# Mutating a nanobody against an antibiotic biosynthesis monooxygenase

The target is an antibiotic biosynthesis monooxygenase from Actinomycetota.

Target sequence: MVGVLARFEFIAGHEEEISRFFAEGRAIVEGQPVSTGWYAARLGPTTYAAFAVFATEADRDGLLAAGGPVLSKTYGHLFAVPPTFDKADIVEHRTPAPVE

Starting nanobody, numbered sequentially along the chain: QVQLVESGGGVVQPGRSLRLSCAASGSTSDIFVMGWYRQAPGKQRELVASIGVDNGYTNYADSVKGRFTISRDNSKNTMYLQMNSLKPEDTAVYYCYADAEYWDSDTGYQIEQYWGQGTQVTVSS

Folding the sequences together gives this model.
């Protein structure tokens, strides 16, 4: 079980476009052979992170290769600095039972 | 790999114009943003302007809005900064930059930022 931590710093004043960026990121995840978890979080006014979990490294790398270029070409003008993408091994996790 | 070469800097009087150029070479198809930073003596580097390669969206620092225009010639992989109504406060080294997609054999998908060597712009009477 593996993951990726992405960190984003955006140019101020683009809240609607930032929302579209993460909504399209979710759509890309939903359209691929599935990650087992995906979260996007706001840490500050222009600071965001996303964390995604996958069964295999191949699934993670395949999603990043397919989705990264699409999002960067469409929304890369919003980045104040280049985002970072750190590969992770999942050492502990807890997933609550799904709601009905 | 991307190489960036700036040109067009110089010394001008207040109220005059300059046009900076930045030529990109190497793996230029991976570039998705280009732009300009500047650094005045004793100050932090600041973003001046940027342009999205595919979408054409531009960003400008408040201090240059209405005076500076960023543009790009896709056929030549060259970006321009037209600087009109120059002020002494615009005196700085101007750096071209580019953000490009990069696939590293060890760390996977990344975004790299490339920089030119800088060109001096001096506005003085």
């Amino acid at each position: 079980m593996v993951g990726v931590l992405a960190r984003f710093e955006f140019i101020a004043g683009h809240e609607e476009e930032i929302s579209r960026f993460f909504a399209e990121g979710r759509a890309i995840v939903e359209g691929q052979p599935v990650s087992t978890g995906w979260y996007a979080a706001r840490l500050g006014p222009t600071t965001y992170a996303a964390f995604a979990v996958f069964a295999t490294e191949a699934d993670r790398d395949g999603l990043l290769a397919a989705g990264g270029p699409v999002l960067s070409k469409t929304y890369g003008h919003l980045f104040a600095v280049p985002p970072t993408f750190d590969k992770a091994d999942i050492v502990e996790h807890r997933t609550p039972a799904p709601v009905e | 790999q991307v190489q960036l070469v700036e040109s067009g800097g110089g010394v001008v009087q207040p109220g005059r114009s300059l046009r900076l150029s930045c030529a990109a070479s190497g793996s230029t198809s991976d570039i998705f943003v280009m732009g300009w930073y500047r650094q005045a003596p004793g100050k932090q580097r600041e973003l001046v302007a940027s342009i999205g390669v595919d979408n054409g969206y531009t960003n400008y620092a408040d201090s240059v809005k209405g005076r500076f225009t960023i543009s790009r010639d896709n056929s030549k992989n060259t970006m321009y900064l037209q600087m009109n109504s120059l002020k002494p406060e615009d005196t700085a080294v101007y750096y071209c930059y580019a953000d490009a997609e990069y696939w590293d054999s060890d760390t996977g998908y990344q975004i790299e930022q490339y920089w030119g060597q800088g060109t001096q712009v001096t506005v003085s009477s």

Nothing here is measured; the structures and binding effects are all computational predictions.

## Step 1: D to E at position 54

Versus the starting design, our first reference, this variant is predicted to bind about equally well. The binder's D54, in CDR2, lies against target K73, and glutamate does the same. The site seems to tolerate a longer acid without profiting from it, so D54 stays.

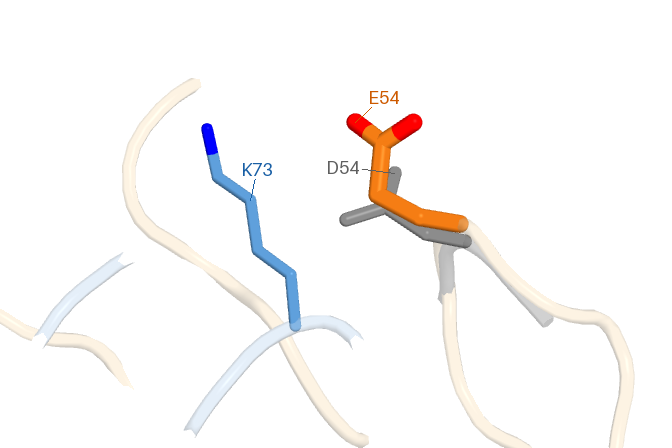
D to E at position 54 beside target K73, with the old side chain gray, the new one orange and the target blue. Throughout, dashed lines are the polar contacts of just the one model drawn; the description keeps to bonds found in a majority of the models.

## Step 2: E to A at position 101, T to F at position 107

The predicted call on this CDR3 pair is worse. Binder E101 rests on target P69, whereas alanine makes no lasting contact. At 107, threonine only grazes target K87, and phenylalanine merely brushes F85 and K87. Packing seems lost with little in return, though either mutation could be responsible. Neither is kept.

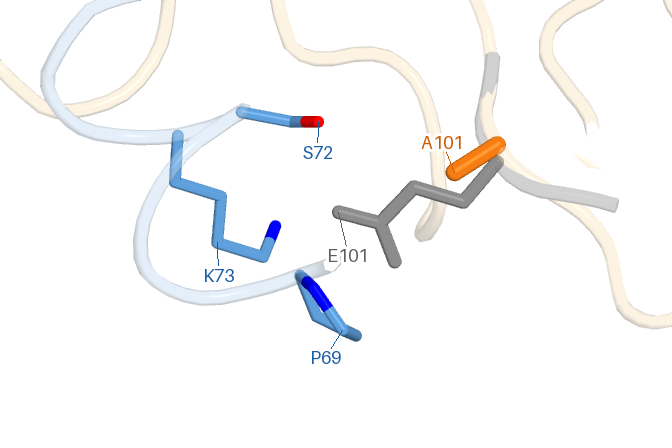
E to A at position 101, with target P69, S72 and K73.

## Step 3: Y to I at position 109

In this variant, the binder's predicted hold on the target is far weaker. Y109, in CDR3, lies against target G68, P69 and F85 and hydrogen bonds to S72 and the G68 backbone. The isoleucine variant cannot be placed reliably, but it has neither ring nor hydroxyl to reproduce that arrangement. Tyrosine stays.

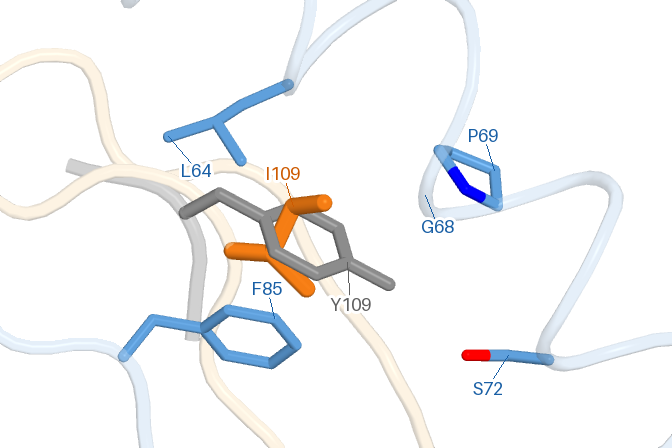
Y to I at position 109, with target L64, G68, P69, S72 and F85.

## Step 4: F to T at position 32

Against the reference, this variant is predicted to be the weaker binder. F32, in CDR1, spans target S72, K73, G76 and F79, while threonine reaches only S72 and K73. Binder N55 and N59 also lose their hydrogen bonds to target H77, suggesting that the ring helps seat neighbouring CDR2. F32 is retained.

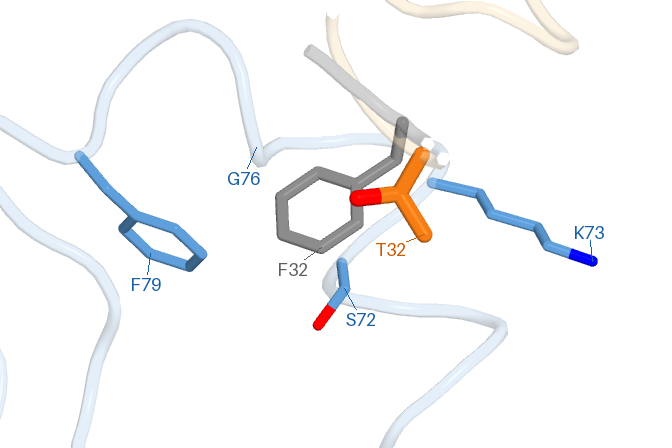
F to T at position 32, with target S72, K73, G76 and F79.

## Step 5: W to G at position 103, G to N at position 108

The computed call here is worse. Binder W103, in CDR3, leans on target D61 and A65, and glycine finds no stable partner. Residue 108 skims target K87 either way, while binder Q110 loses its hydrogen bond to the target's F85 backbone. Lost bulk or altered loop flexibility could explain this, and both mutations are dropped.

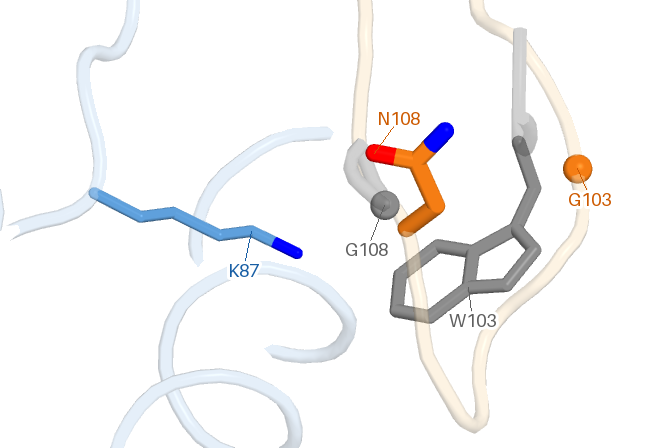
W to G at position 103 and G to N at position 108, with target K87 and the old binder superposed on the new pose.

## Step 6: Y to R at position 57

With arginine here, the binder's modelled hold is essentially unchanged. Y57, in CDR2, sits against target H77. Arginine keeps that contact and adds a salt bridge to target E17, but H77 loses its packing with binder V33 and its hydrogen bonds with N55 and N59. Gain and loss plausibly cancel, and the reference stands.

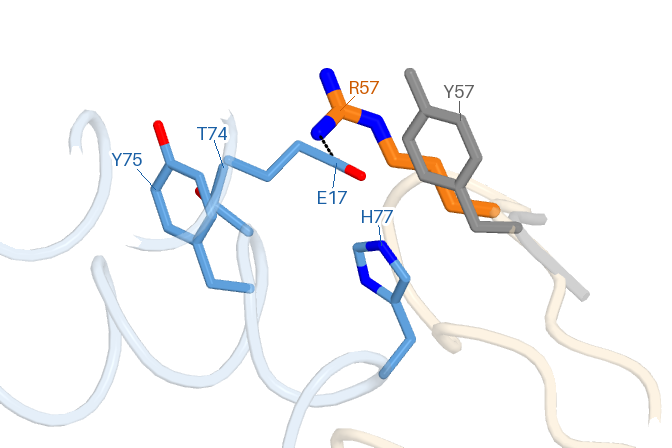
Y to R at position 57, with target E17, T74, Y75 and H77.

## Step 7: Y to K at position 57, E to N at position 101

Versus the reference, this variant is predicted to be much the stronger binder. Lysine keeps the tyrosine's contact with target H77 and forms a salt bridge to E17, despite approaching the positive R20. Asparagine rests on target P69 as glutamate did, while binder W103 slips off target A65.

Arginine also reached E17 without benefit, so the bridge alone is an incomplete explanation. Lysine may help by sparing the hydrogen bonds to H77, or a neutral amide may suit position 101 by keeping its packing without the cost of desolvating a charge. We cannot separate the two, and both enter the new reference.

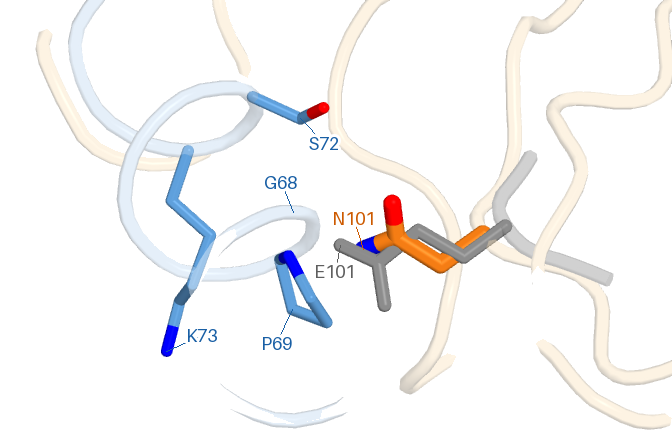
E to N at position 101, with target G68, P69, S72 and K73.

## Step 8: D to N at position 54

For this mutation the predicted call is far worse. Binder D54 lies against target K73, but asparagine holds no persistent contact, and binder Y109 comes off target P69. Binder K57 also moves away from target R20. Since glutamate was tolerated and a similarly sized amide is not, negative charge near K73 is probably what matters. D54 remains.

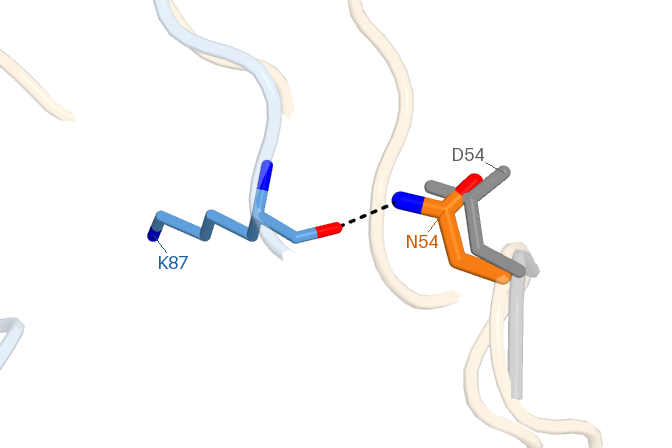
D to N at position 54, with target K87 and the old binder superposed on the new pose.

## Step 9: I to T at position 111

In the threonine variant, the binder's computed hold is much weaker. I111, in CDR3, fits against target P82, P83 and F85. Threonine keeps only P83, adding a hydrogen bond to its backbone. Elsewhere, binder N101 bonds to target S72, W103 regains target A65, and K57 leaves target R20. Apparently none of this repays the lost hydrophobic packing, so isoleucine stays.

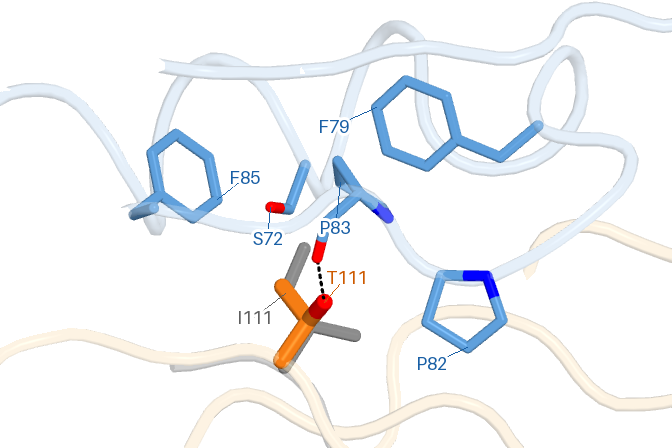
I to T at position 111, with target S72, F79, P82, P83 and F85.

## Step 10: F to Q at position 32, N to P at position 101

Compared with the reference, this variant is expected to bind far more weakly. Binder F32 covers target S72, K73, G76 and F79, and N101 touches P69, but the variant has no trustworthy placement to compare. Losing the ring may hurt, as with threonine, and proline may distort CDR3. Neither mutation is carried forward.

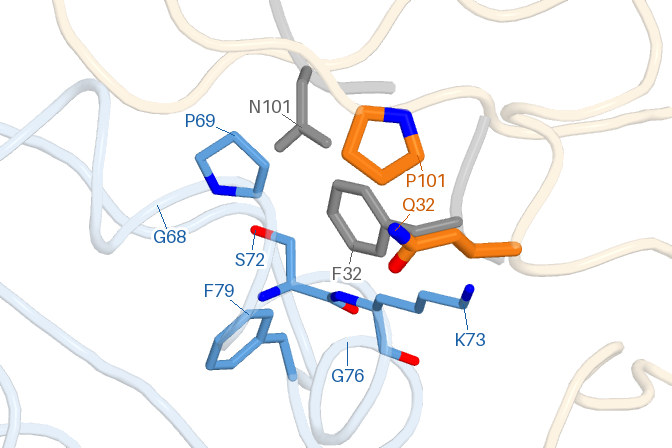
F to Q at position 32 and N to P at position 101, with target G68, P69, S72, K73, G76 and F79.

## Step 11: W to F at position 103, G to Q at position 108

The predicted call is no real difference. In the present reference, binder W103 rests on target P69; phenylalanine meets A65 instead. Glutamine at 108 hydrogen bonds to target D61, where glycine only brushed K87. These contacts look interchangeable, although opposing effects could be hidden in the pair. The reference is unchanged.

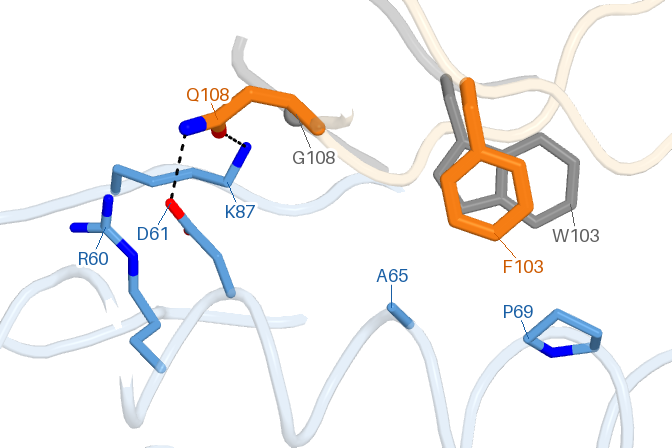
W to F at position 103 and G to Q at position 108, with target R60, D61, A65, P69 and K87.

## Step 12: Y to K at position 109

With lysine here, the binder's predicted hold is far weaker. Y109 nestles among target L64, G68, P69 and F85, still bonding to S72 and the G68 backbone. The lysine variant yields no dependable pose. Neither a branched hydrophobe nor a flexible cation substitutes, which suggests that the site favors a ring with a polar tip. Y109 is kept.

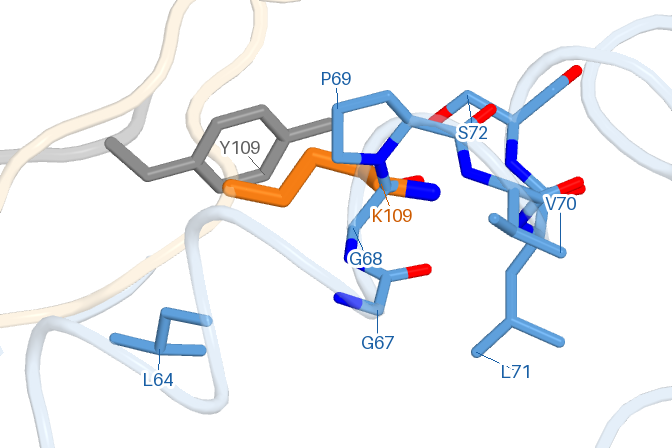
Y to K at position 109, with target L64, G68, P69 and S72 and the variant superposed on the earlier pose.

## Step 13: K to H at position 57, Q to W at position 113

Versus the reference, this variant is predicted to be a much weaker binder. Histidine still touches target H77 and avoids R20, but lacks the lysine's salt bridge to E17. In CDR3, tryptophan extends the glutamine's contact with target P82 to V81. The missing bridge is a reasonable suspect, though the bulky tryptophan may also cost something. Both are discarded.

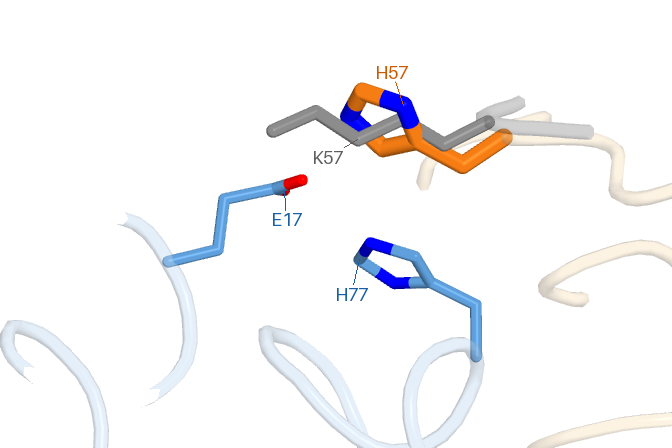
K to H at position 57, with target E17 and H77.

## Step 14: G to S at position 52

The computed call for this CDR2 mutation is worse. Glycine scarcely meets target H77, and serine only grazes K73 and H77. Binder N55 loses its hydrogen bond to H77, while N101 gains one to target S72 and W103 shifts from target P69 to D61 and A65. Even a small side chain may disturb how CDR2 sits, and glycine stays.

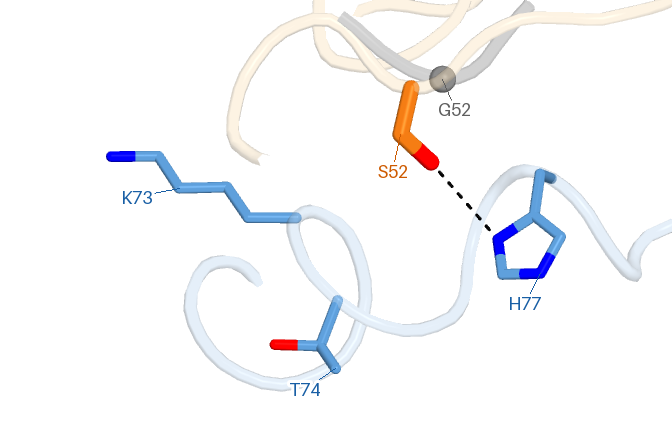
G to S at position 52, with target K73, T74 and H77.

## Step 15: D to F at position 99

In this variant, the binder's predicted hold on the target is stronger. D99, in CDR3, hardly reaches target P82, whereas phenylalanine lies against F79, V81 and P82. The likely gain is that a hydrophobic ring now covers this nonpolar target loop in place of a poorly matched charge. F99 joins K57 and N101 in the new reference.

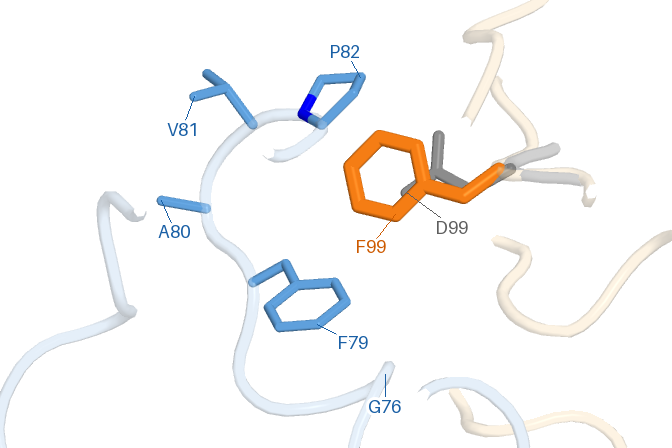
D to F at position 99, with target G76, F79, A80, V81 and P82.

## Step 16: W to L at position 103

Against the reference, the leucine variant is predicted to be about as good a binder. Tryptophan rests on target P69, while leucine just skims A65. Binder F32 picks up target K73, and N101 bonds to target S72. These adjustments may compensate, or the indole may simply contribute little. W103 stays.

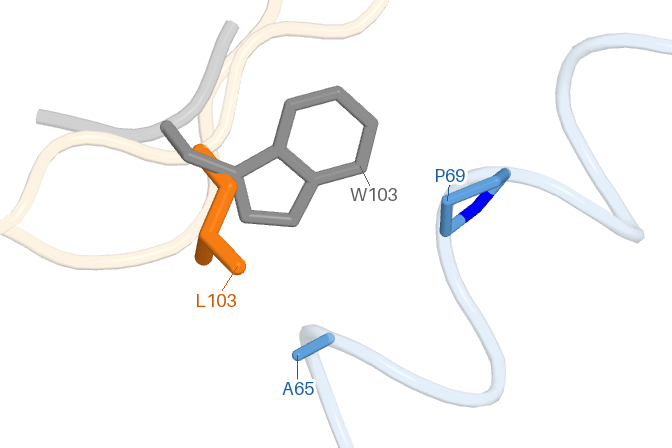
W to L at position 103, with target A65 and P69.

## Step 17: F to R at position 99

The predicted call is far worse. Arginine keeps contact with target V81 and P82 and hydrogen bonds to the backbones of F79 and A80, but gives up the ring's packing against F79. Binder V33 also loses target G76. As with aspartate, a charge seems ill suited to this nonpolar patch, even with hydrogen bonds available. F99 is retained.

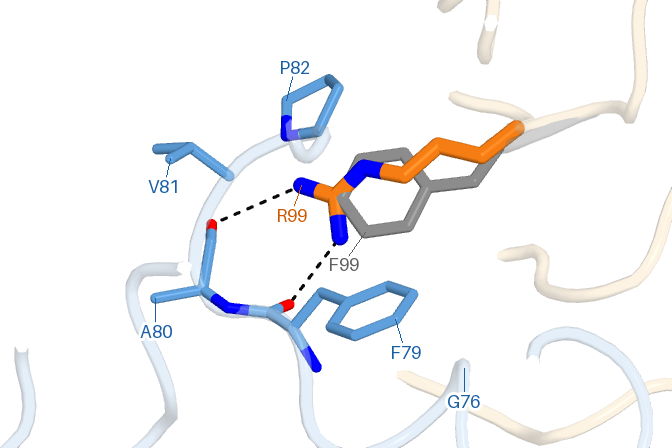
F to R at position 99, with target G76, F79, A80, V81 and P82.

## The resulting design and what the target wants

The best design carries Y to K at position 57, D to F at position 99 and E to N at position 101. It is predicted to bind far better than the starting nanobody, with a confidently modelled interface.

Final sequence: QVQLVESGGGVVQPGRSLRLSCAASGSTSDIFVMGWYRQAPGKQRELVASIGVDNGKTNYADSVKGRFTISRDNSKNTMYLQMNSLKPEDTAVYYCYAFANYWDSDTGYQIEQYWGQGTQVTVSS

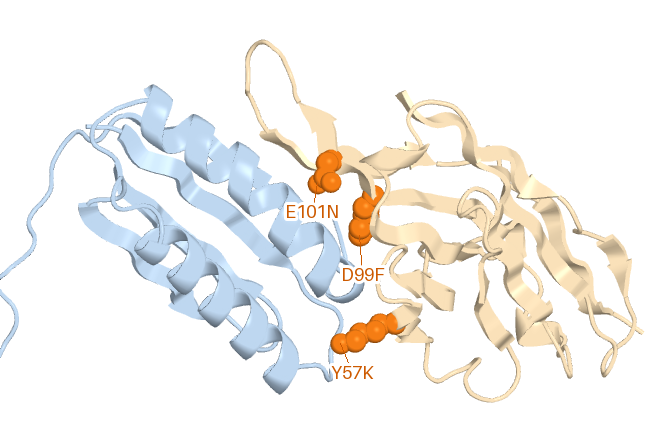
The final complex, with the target pale blue, the binder pale orange and the side chains that differ from the start as orange spheres.

The predictions favor an aromatic and hydrophobic core. Binder Y109 combines packing around target P69 and F85 with hydrogen bonds to G68 and S72. Binder F32 covers target S72, G76 and F79, while F99 and I111 cover the nonpolar stretch from target F79 to F85.

Around that core, they favor an acid at binder position 54 near target K73, glycine at 52, and intact hydrogen bonds from N55 and N59 to target H77. Lysine at 57, reaching target E17, and asparagine at 101 are supported as a pair. Position 103 is more forgiving, accepting leucine, or phenylalanine alongside glutamine at 108.

The changes to avoid, on these predictions, are removing the ring at 32 or 109, neutralizing 54, placing a charge at 99, and making 111 small and polar. In particular, new hydrogen bonds at 99 and 111 do not appear to make up for the hydrophobic packing they replace.